Biochemist: The target is a class I SAM-dependent methyltransferase from Anaerolineaceae.

Target sequence: MQEWLKRLKYEWRYLFGQPPWDTGISPPELTEYLASHPAGRALDLGCGTGTNVVTMVKAGWQVIGVDFSRRAISLAREKLTQCGLNAELRVESVTDLNAISPGFDLILDIGCFHQLEMRERERYLHNVQRLLKQGGDLLLYAHYRRSPEEAHGIDETDVERFLSVLRLIRRTEGWERNTRASVWLWFQKDLM

Starting minibinder: MLDVTGFSKEELRKMYRMARIMKAFAEDLKDEAGPGNTKKQKEYEAQIATAEQWMRIVEEALAQ

Co-folded model of the target and the binder:
């Protein structure tokens, strides 16, 4: 953890106890990214009920959220309204994003890619490559398949596919609920 | 009081953006608590005020 962030977290904990962004609604990998970069355009792939859309909008980003579930998008719109916030929310498949204009500084994927079938993963990769601005970032959270018995997840073949068109900035391995291996991957599209 | 000595301007800009996020979370918690929960309202108002003070401290450091 970088020293500037340690300073803020230490002072906050001293004054108020456990900070909500550490235990709470959006993962620290996202909030750290948002603090480290000027606001721009973001796309949330598989945004669900909009928790991370809200976080990004509050950080000053222009956000498009996409989810296949009409109910999830309906709940996300209600959440934005309750917060007095605006974002573009669409009922779309992450494999068919042709109506979305490129030029995103950030694409976020928390648990969406790892549920896709192999043919869908190729279409996803083409969409991400098209939609990212040069120098733009993909933040991806996925379950990591450590055995063939696991139904969902990514493996090194998936990572290698991303590396064919994106550069890896950071990889952080972990566990979800102490039973499921997980990984955060920060990829960046080259400036050329 | 937040001590910002020894941080680069790039680090100070990151500190500013994080303090703004901290403010936003405290504002959300205040709204969720509702106007009738006076204890939580006061607690979250103090968090908002602290985040705003940190933003000012960092802005002053950036202006030097």
């Amino acid at each position: 953890m970088q020293e500037w962030l340690k300073r803020l977290k230490y002072e906050w904990r001293y004054l108020f106890g456990q900070p909500p962004w550490d235990t709470g609604i959006s993962p620290p990998e996202l909030t750290e990214y948002l603090a480290s970069h000027p606001a721009g355009r973001a796309l949330d792939l598989g945004c669900g009920t909009g928790t991370n859309v809200v976080t990004m909008v509050k950080a000053g980003w222009q956000v498009i959220g996409v989810d296949f579930s009409r109910r999830a998008i309906s709940l996300a719109r209600e959440k934005l309204t309750q917060c007095g916030l605006n974002a573009e929310l669409r009922v779309e498949s992450v494999t068919d994003l042709n109506a979305i204009s490129p030029g995103f500084d950030l694409i976020l994927d928390i648990g969406c890619f790892h549920q896709l079938e192999m043919r869908e993963r190729e279409r996803y990769l083409h969409n991400v490559q098209r939609l990212l601005k040069q120098g733009g970032d993909l933040l991806l959270y996925a379950h990591y398949r450590r055995s063939p018995e696991e139904a969902h997840g990514i493996d090194e073949t998936d990572v290698e596919r991303f590396l064919s068109v994106l550069r890896l900035i950071r990889r952080t391995e972990g566990w979800e609920r102490n039973t499921r291996a997980s990984v955060w991957l920060w990829f960046q599209k080259d400036l050329m | 009081m937040l001590d910002v000595t020894g941080f680069s301007k790039e680090e100070l800009r990151k500190m500013y953006r994080m303090a703004r996020i901290m403010k936003a979370f405290a504002e959300d918690l205040k709204d969720e608590a509702g106007p009738g929960n006076t204890k939580k309202q006061k607690e979250y108002e103090a968090q908002i005020a602290t985040a705003e003070q940190w933003m000012r401290i960092v802005e002053e450091a950036l202006a030097q």

Structural biologist: All structures and binding effects here are computed rather than measured, so they may be mistaken.

Biochemist: The first trial is K14F, in the binder's first helix, where lysine rests against target W4 and S36. What is the predicted effect on binding?

Structural biologist: Decline. The variant has no reliable placement on the target. A rigid ring may fit poorly where a flexible, charged chain lay.

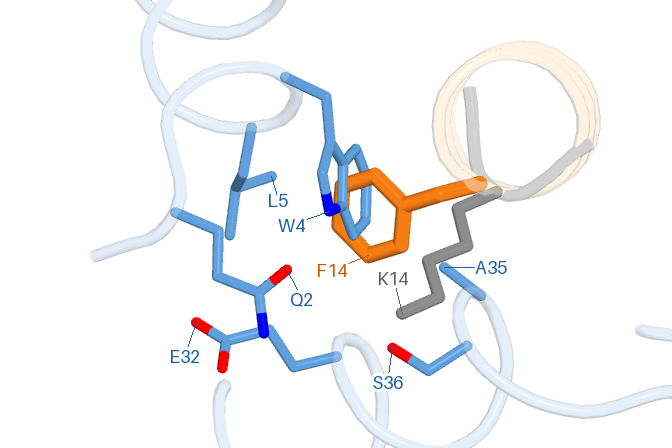
K14F near target W4 and S36, with the old side chain gray, the new one orange and target residues blue. In every panel, a dashed line is a polar contact in that particular model; the text goes by what most predictions agree on, which may be fewer bonds.

Biochemist: Further along that helix, F25 contacts target P20, W21 and T31. Does F25I leave predicted binding intact?

Structural biologist: Yes, and greatly improves it, making this the best design so far. Isoleucine keeps P20 and W21 but gives up T31, and binder M18, M22 and L29 each lose a contact. The ring may have been too bulky for the helix to settle well.

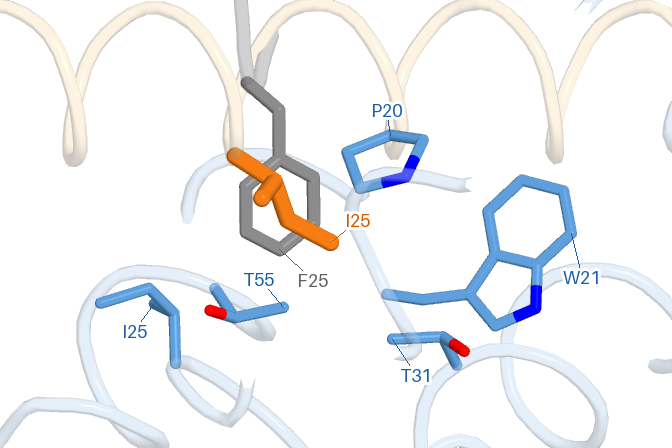
F25I with target P20, W21 and T31.

Biochemist: With F25I in place, K14 still touches target W4 and S36. Where does K14F rank now?

Structural biologist: Far below the best design so far in predicted binding, with no dependable pose. The neighboring tryptophan apparently isn't enough to make an aromatic residue welcome.

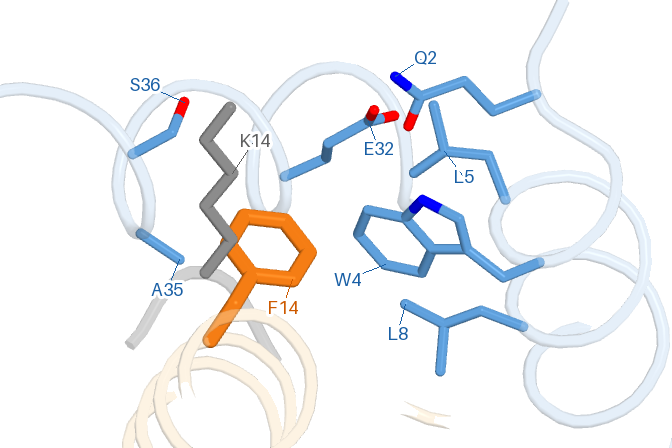
K14F with target W4, L5 and S36.

Biochemist: A26, in the first helix, has no steady target contact. What is the forecast for A26F?

Structural biologist: A steep decline, and the complex becomes uncertain. No lost contact explains it, though the ring might crowd the interface or the binder's own fold.

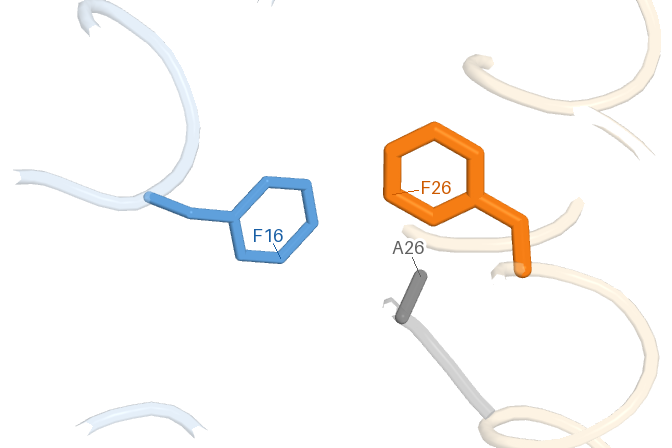
A26F with target F16.

Biochemist: Next is K14F+I25Q+D28Q. K14 meets target W4 and S36, binder I25 meets P20 and W21, and D28 forms a salt bridge with K58. Is binding expected to hold?

Structural biologist: No, it is badly impaired, and no convincing arrangement emerges. K14F is very damaging alone, so this says little about either glutamine.

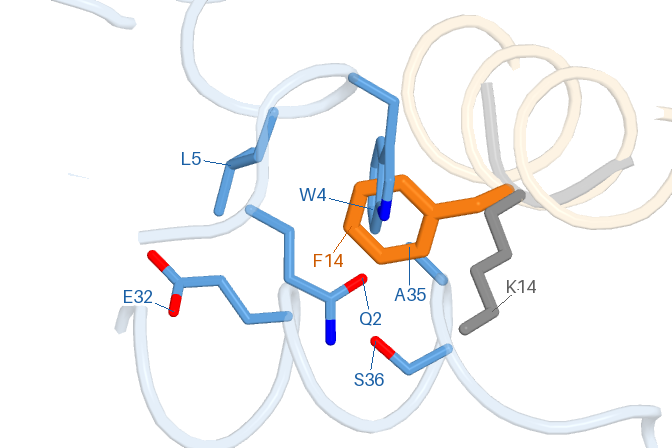
K14F, one of this trial's substitutions, with target W4 and S36.

Biochemist: Binder E32, late in the first helix, only grazes target I25. How does E32Q compare with the best design so far?

Structural biologist: It is predicted to bind far worse, without a well-defined position. So faint a contact doesn't explain that, although the lost charge may matter.

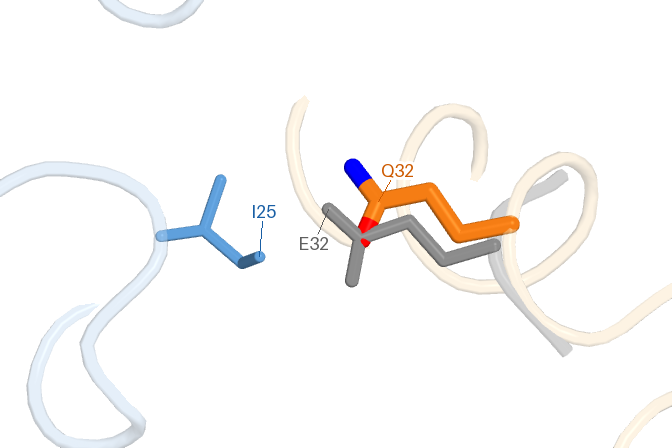
E32Q with target I25.

Biochemist: Binder E11, early in that helix, lies against target W4. What is the computed consequence of E11L?

Structural biologist: A large decline, with the docking left in doubt. Leucine can suit a tryptophan neighbor, but this position may need glutamate's polar tip.

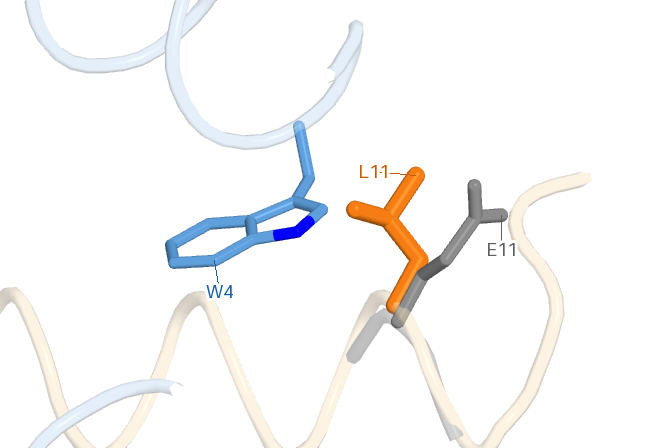
E11L with target W4.

Biochemist: Consider K14F+I21V+A26F. K14 touches target W4 and S36, I21 sits among T31, L34, A35 and A59, and A26 has no regular partner. Does predicted binding survive?

Structural biologist: No, it falls sharply, and the binder can't be placed with confidence. Each phenylalanine is harmful alone, so the valine can't be judged.

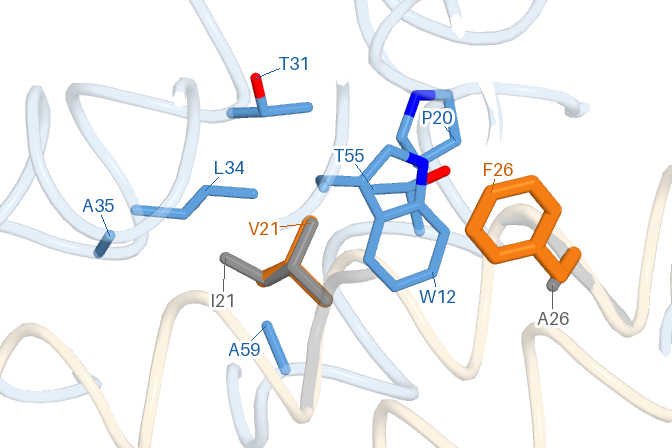
I21V+A26F from this trial, with target residues including T31, L34, A35 and A59.

Biochemist: In M18F+I21V+I25Q, the methionine being replaced touches target W4, L8, W21, E32 and A35. I21 contacts T31, L34, A35 and A59, and binder I25 contacts P20 and W21. Where does it rank?

Structural biologist: Far below the best design so far, with no trustworthy predicted pose. A ring at 18 might crowd a closely surrounded site, and valine might underfill 21, but neither is isolated.

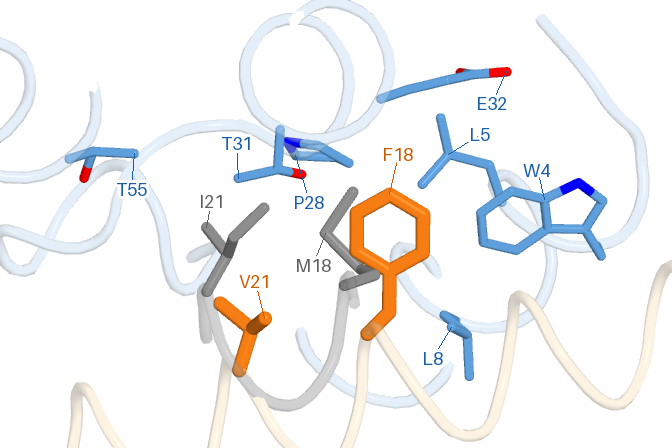
M18F+I21V from this trial, with target W4, L8, T31 and E32.

Biochemist: Now I25Q+D28Q+T50V. Binder I25 leans on target P20 and W21, D28 pairs with K58, and T50, in the second helix, touches F16. What is the predicted effect?

Structural biologist: A large improvement, and this becomes the best design so far. Q25 hydrogen-bonds to the backbone of target I25 and S26, and to T55. Q28 trades the salt bridge for a hydrogen bond to T55 and packing against target I25 and V54. V50 touches W12 and L15 as well as F16.

Glutamine's amide plausibly satisfies the loop's exposed backbone, while valine replaces threonine's hydroxyl with a methyl beside a hydrophobic patch. The three come together, so none can take the credit alone.

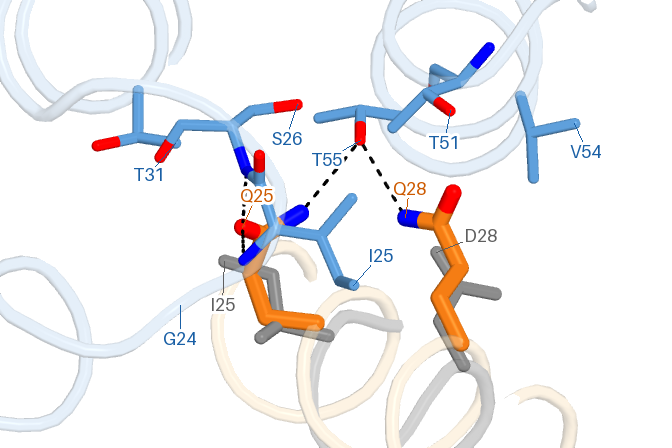
I25Q+D28Q from this trial, with target I25, S26, V54 and T55.

Biochemist: F7, in the binder's opening loop, contacts target E3, W4 and R7. Is F7W predicted to preserve binding?

Structural biologist: No, it weakens it considerably. Tryptophan keeps the same partners. Elsewhere, binder M22, Q25 and L29 gain packing contacts, but Q25 loses its hydrogen bond to the backbone of target I25. The larger ring may shift the binder enough to disturb that distant bond.

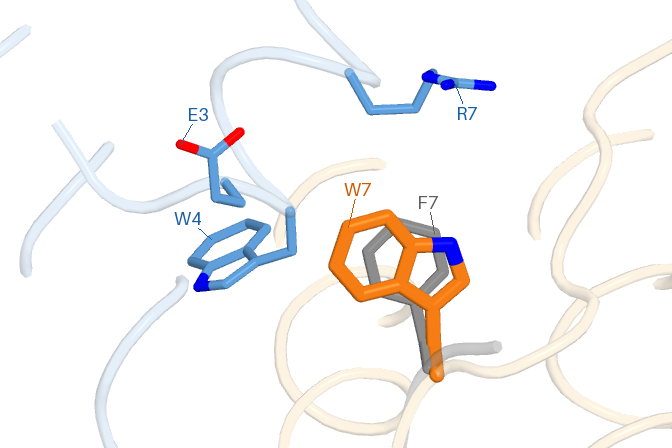
F7W with target E3, W4 and R7.

Biochemist: I21 nestles among target T31, L34, A35 and A59. How does I21A rank against the best design so far?

Structural biologist: Far lower in predicted binding, with no clear way of docking. Alanine is probably too short to fill this largely nonpolar hollow.

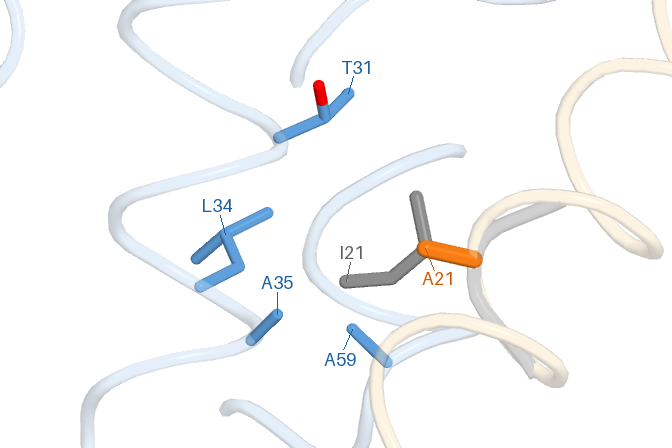
I21A with target T31, L34, A35 and A59.

Biochemist: Take M15L+E43Y+V50M. M15, in the first helix, touches target W4 and L8. In the second, E43 brushes Q18, and V50 meets W12, L15 and F16. What is the expected result?

Structural biologist: A large decline. Binder L15 and M50 keep their predecessors' partners, and Y43 packs against target F16 and hydrogen-bonds to its backbone. Meanwhile, target L8 exchanges binder L2 for M22, and binder L29 moves from target I25 to G24. That suggests a shifted fit, but the contacts don't identify a culprit.

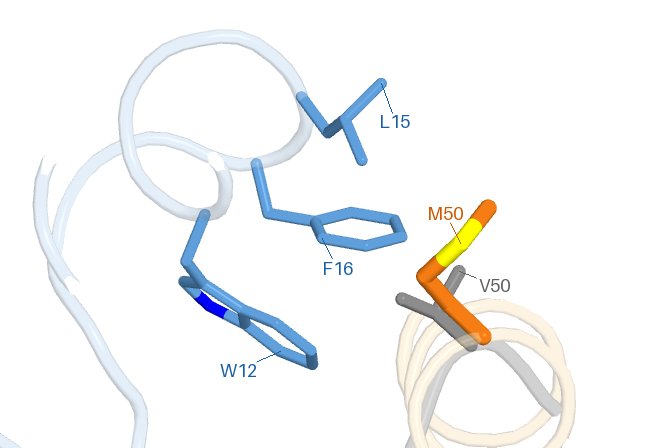
V50M, one of this trial's substitutions, with target W12, L15 and F16.

Biochemist: M22, midway along the first helix, touches target W12 and W21. Does M22Q leave modelled binding intact?

Structural biologist: No, it is severely impaired, and the binder's placement becomes unreliable. Glutamine is similar in length, but its amide probably suits the two tryptophans less than methionine's nonpolar chain.

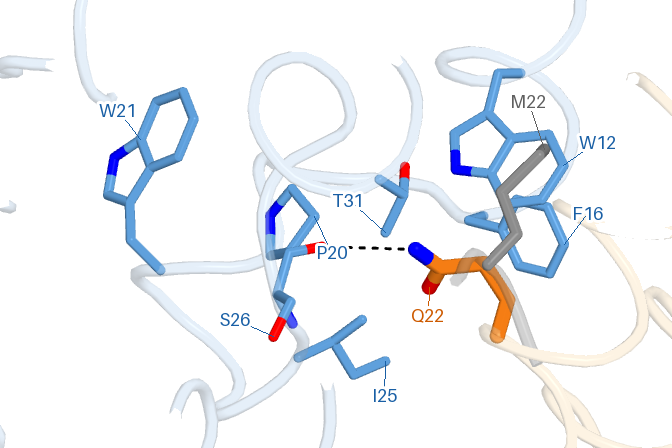
M22Q with nearby target residues, including W12 and W21.

Biochemist: Q28 contacts target I25 and V54 and hydrogen-bonds to T55. Where does Q28M stand?

Structural biologist: About level with the best design so far in predicted binding, so Q28 stays. Methionine keeps target I25 and V54, adds T51 and loses the hydrogen bond. Either that bond is dispensable or the added packing makes up for it.

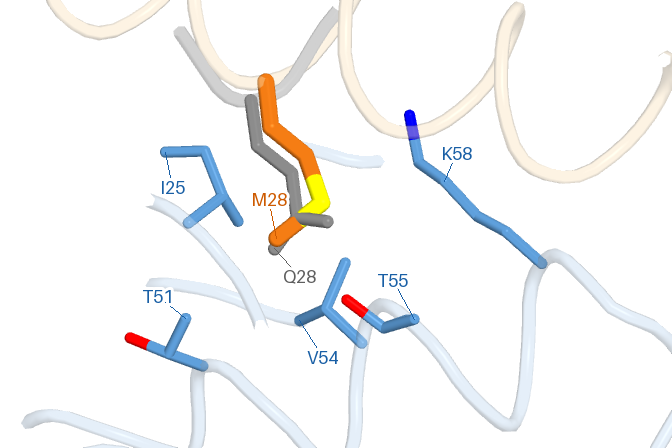
Q28M with target I25, T51, V54 and T55.

Biochemist: A46, in the second helix, scarcely reaches target F16. What is the predicted effect of A46L?

Structural biologist: Negligible, so alanine stays. Leucine packs against F16, but binder V50 loses target L15, perhaps cancelling the gain.

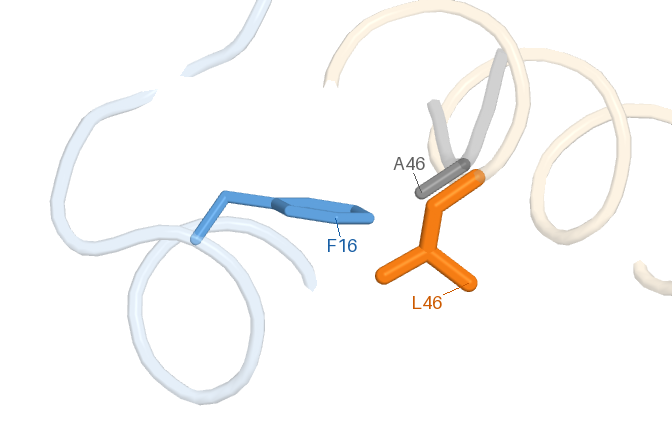
A46L with target F16.

Biochemist: W54, also in the second helix, covers target L8, E11 and W12. Is binding expected to withstand W54N?

Structural biologist: No, it drops steeply, leaving no credible pose. A small polar side chain probably can't replace the broad ring over this mostly hydrophobic surface.

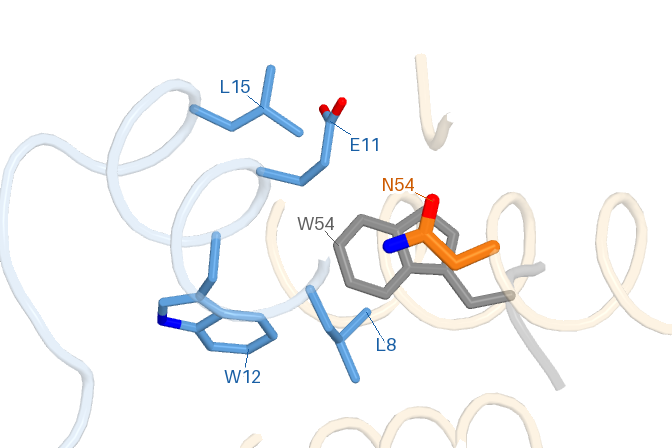
W54N with target L8, E11, W12 and L15.

Biochemist: Which design is best overall?

Structural biologist: The one carrying F25Q+D28Q+T50V, with position 25 reached by way of isoleucine. It has a confidently modelled interface and is predicted to bind far better than the start.

Final sequence: MLDVTGFSKEELRKMYRMARIMKAQAEQLKDEAGPGNTKKQKEYEAQIAVAEQWMRIVEEALAQ

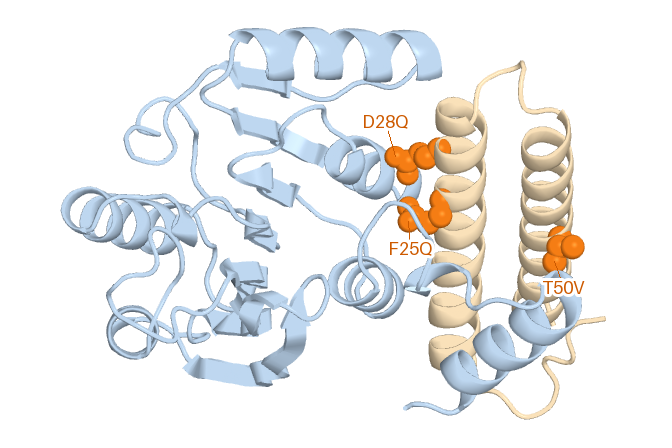
The final complex, with the target pale blue, the binder pale orange and the side chains that differ from the start as orange spheres.

Biochemist: What does this target want from a binder?

Structural biologist: The predictions favor close-fitting nonpolar side chains along the target's first helix. Binder F7, M15 and M18 gather around target W4, while M22, V50 and W54 surround W12. Position 22 prefers methionine to glutamine, and 54 seems to need a broad ring. Binder I21 supplies the bulk for the hollow by target L34, A35 and A59.

Beside the target's I25 and S26, the favored design has Q25 bonding to backbone, and a long neutral residue at 28, either glutamine or methionine. Binder R17 and R20 add hydrogen bonds to target backbone, and E27 pairs with target K58, though none of these three is tested by substitution.

The predictions argue against phenylalanine at binder positions 14, 25 and 26, tryptophan at 7, alanine at 21, and the substitutions E11L and E32Q. They favor fit over added bulk, since extra contacts don't reliably improve computed binding.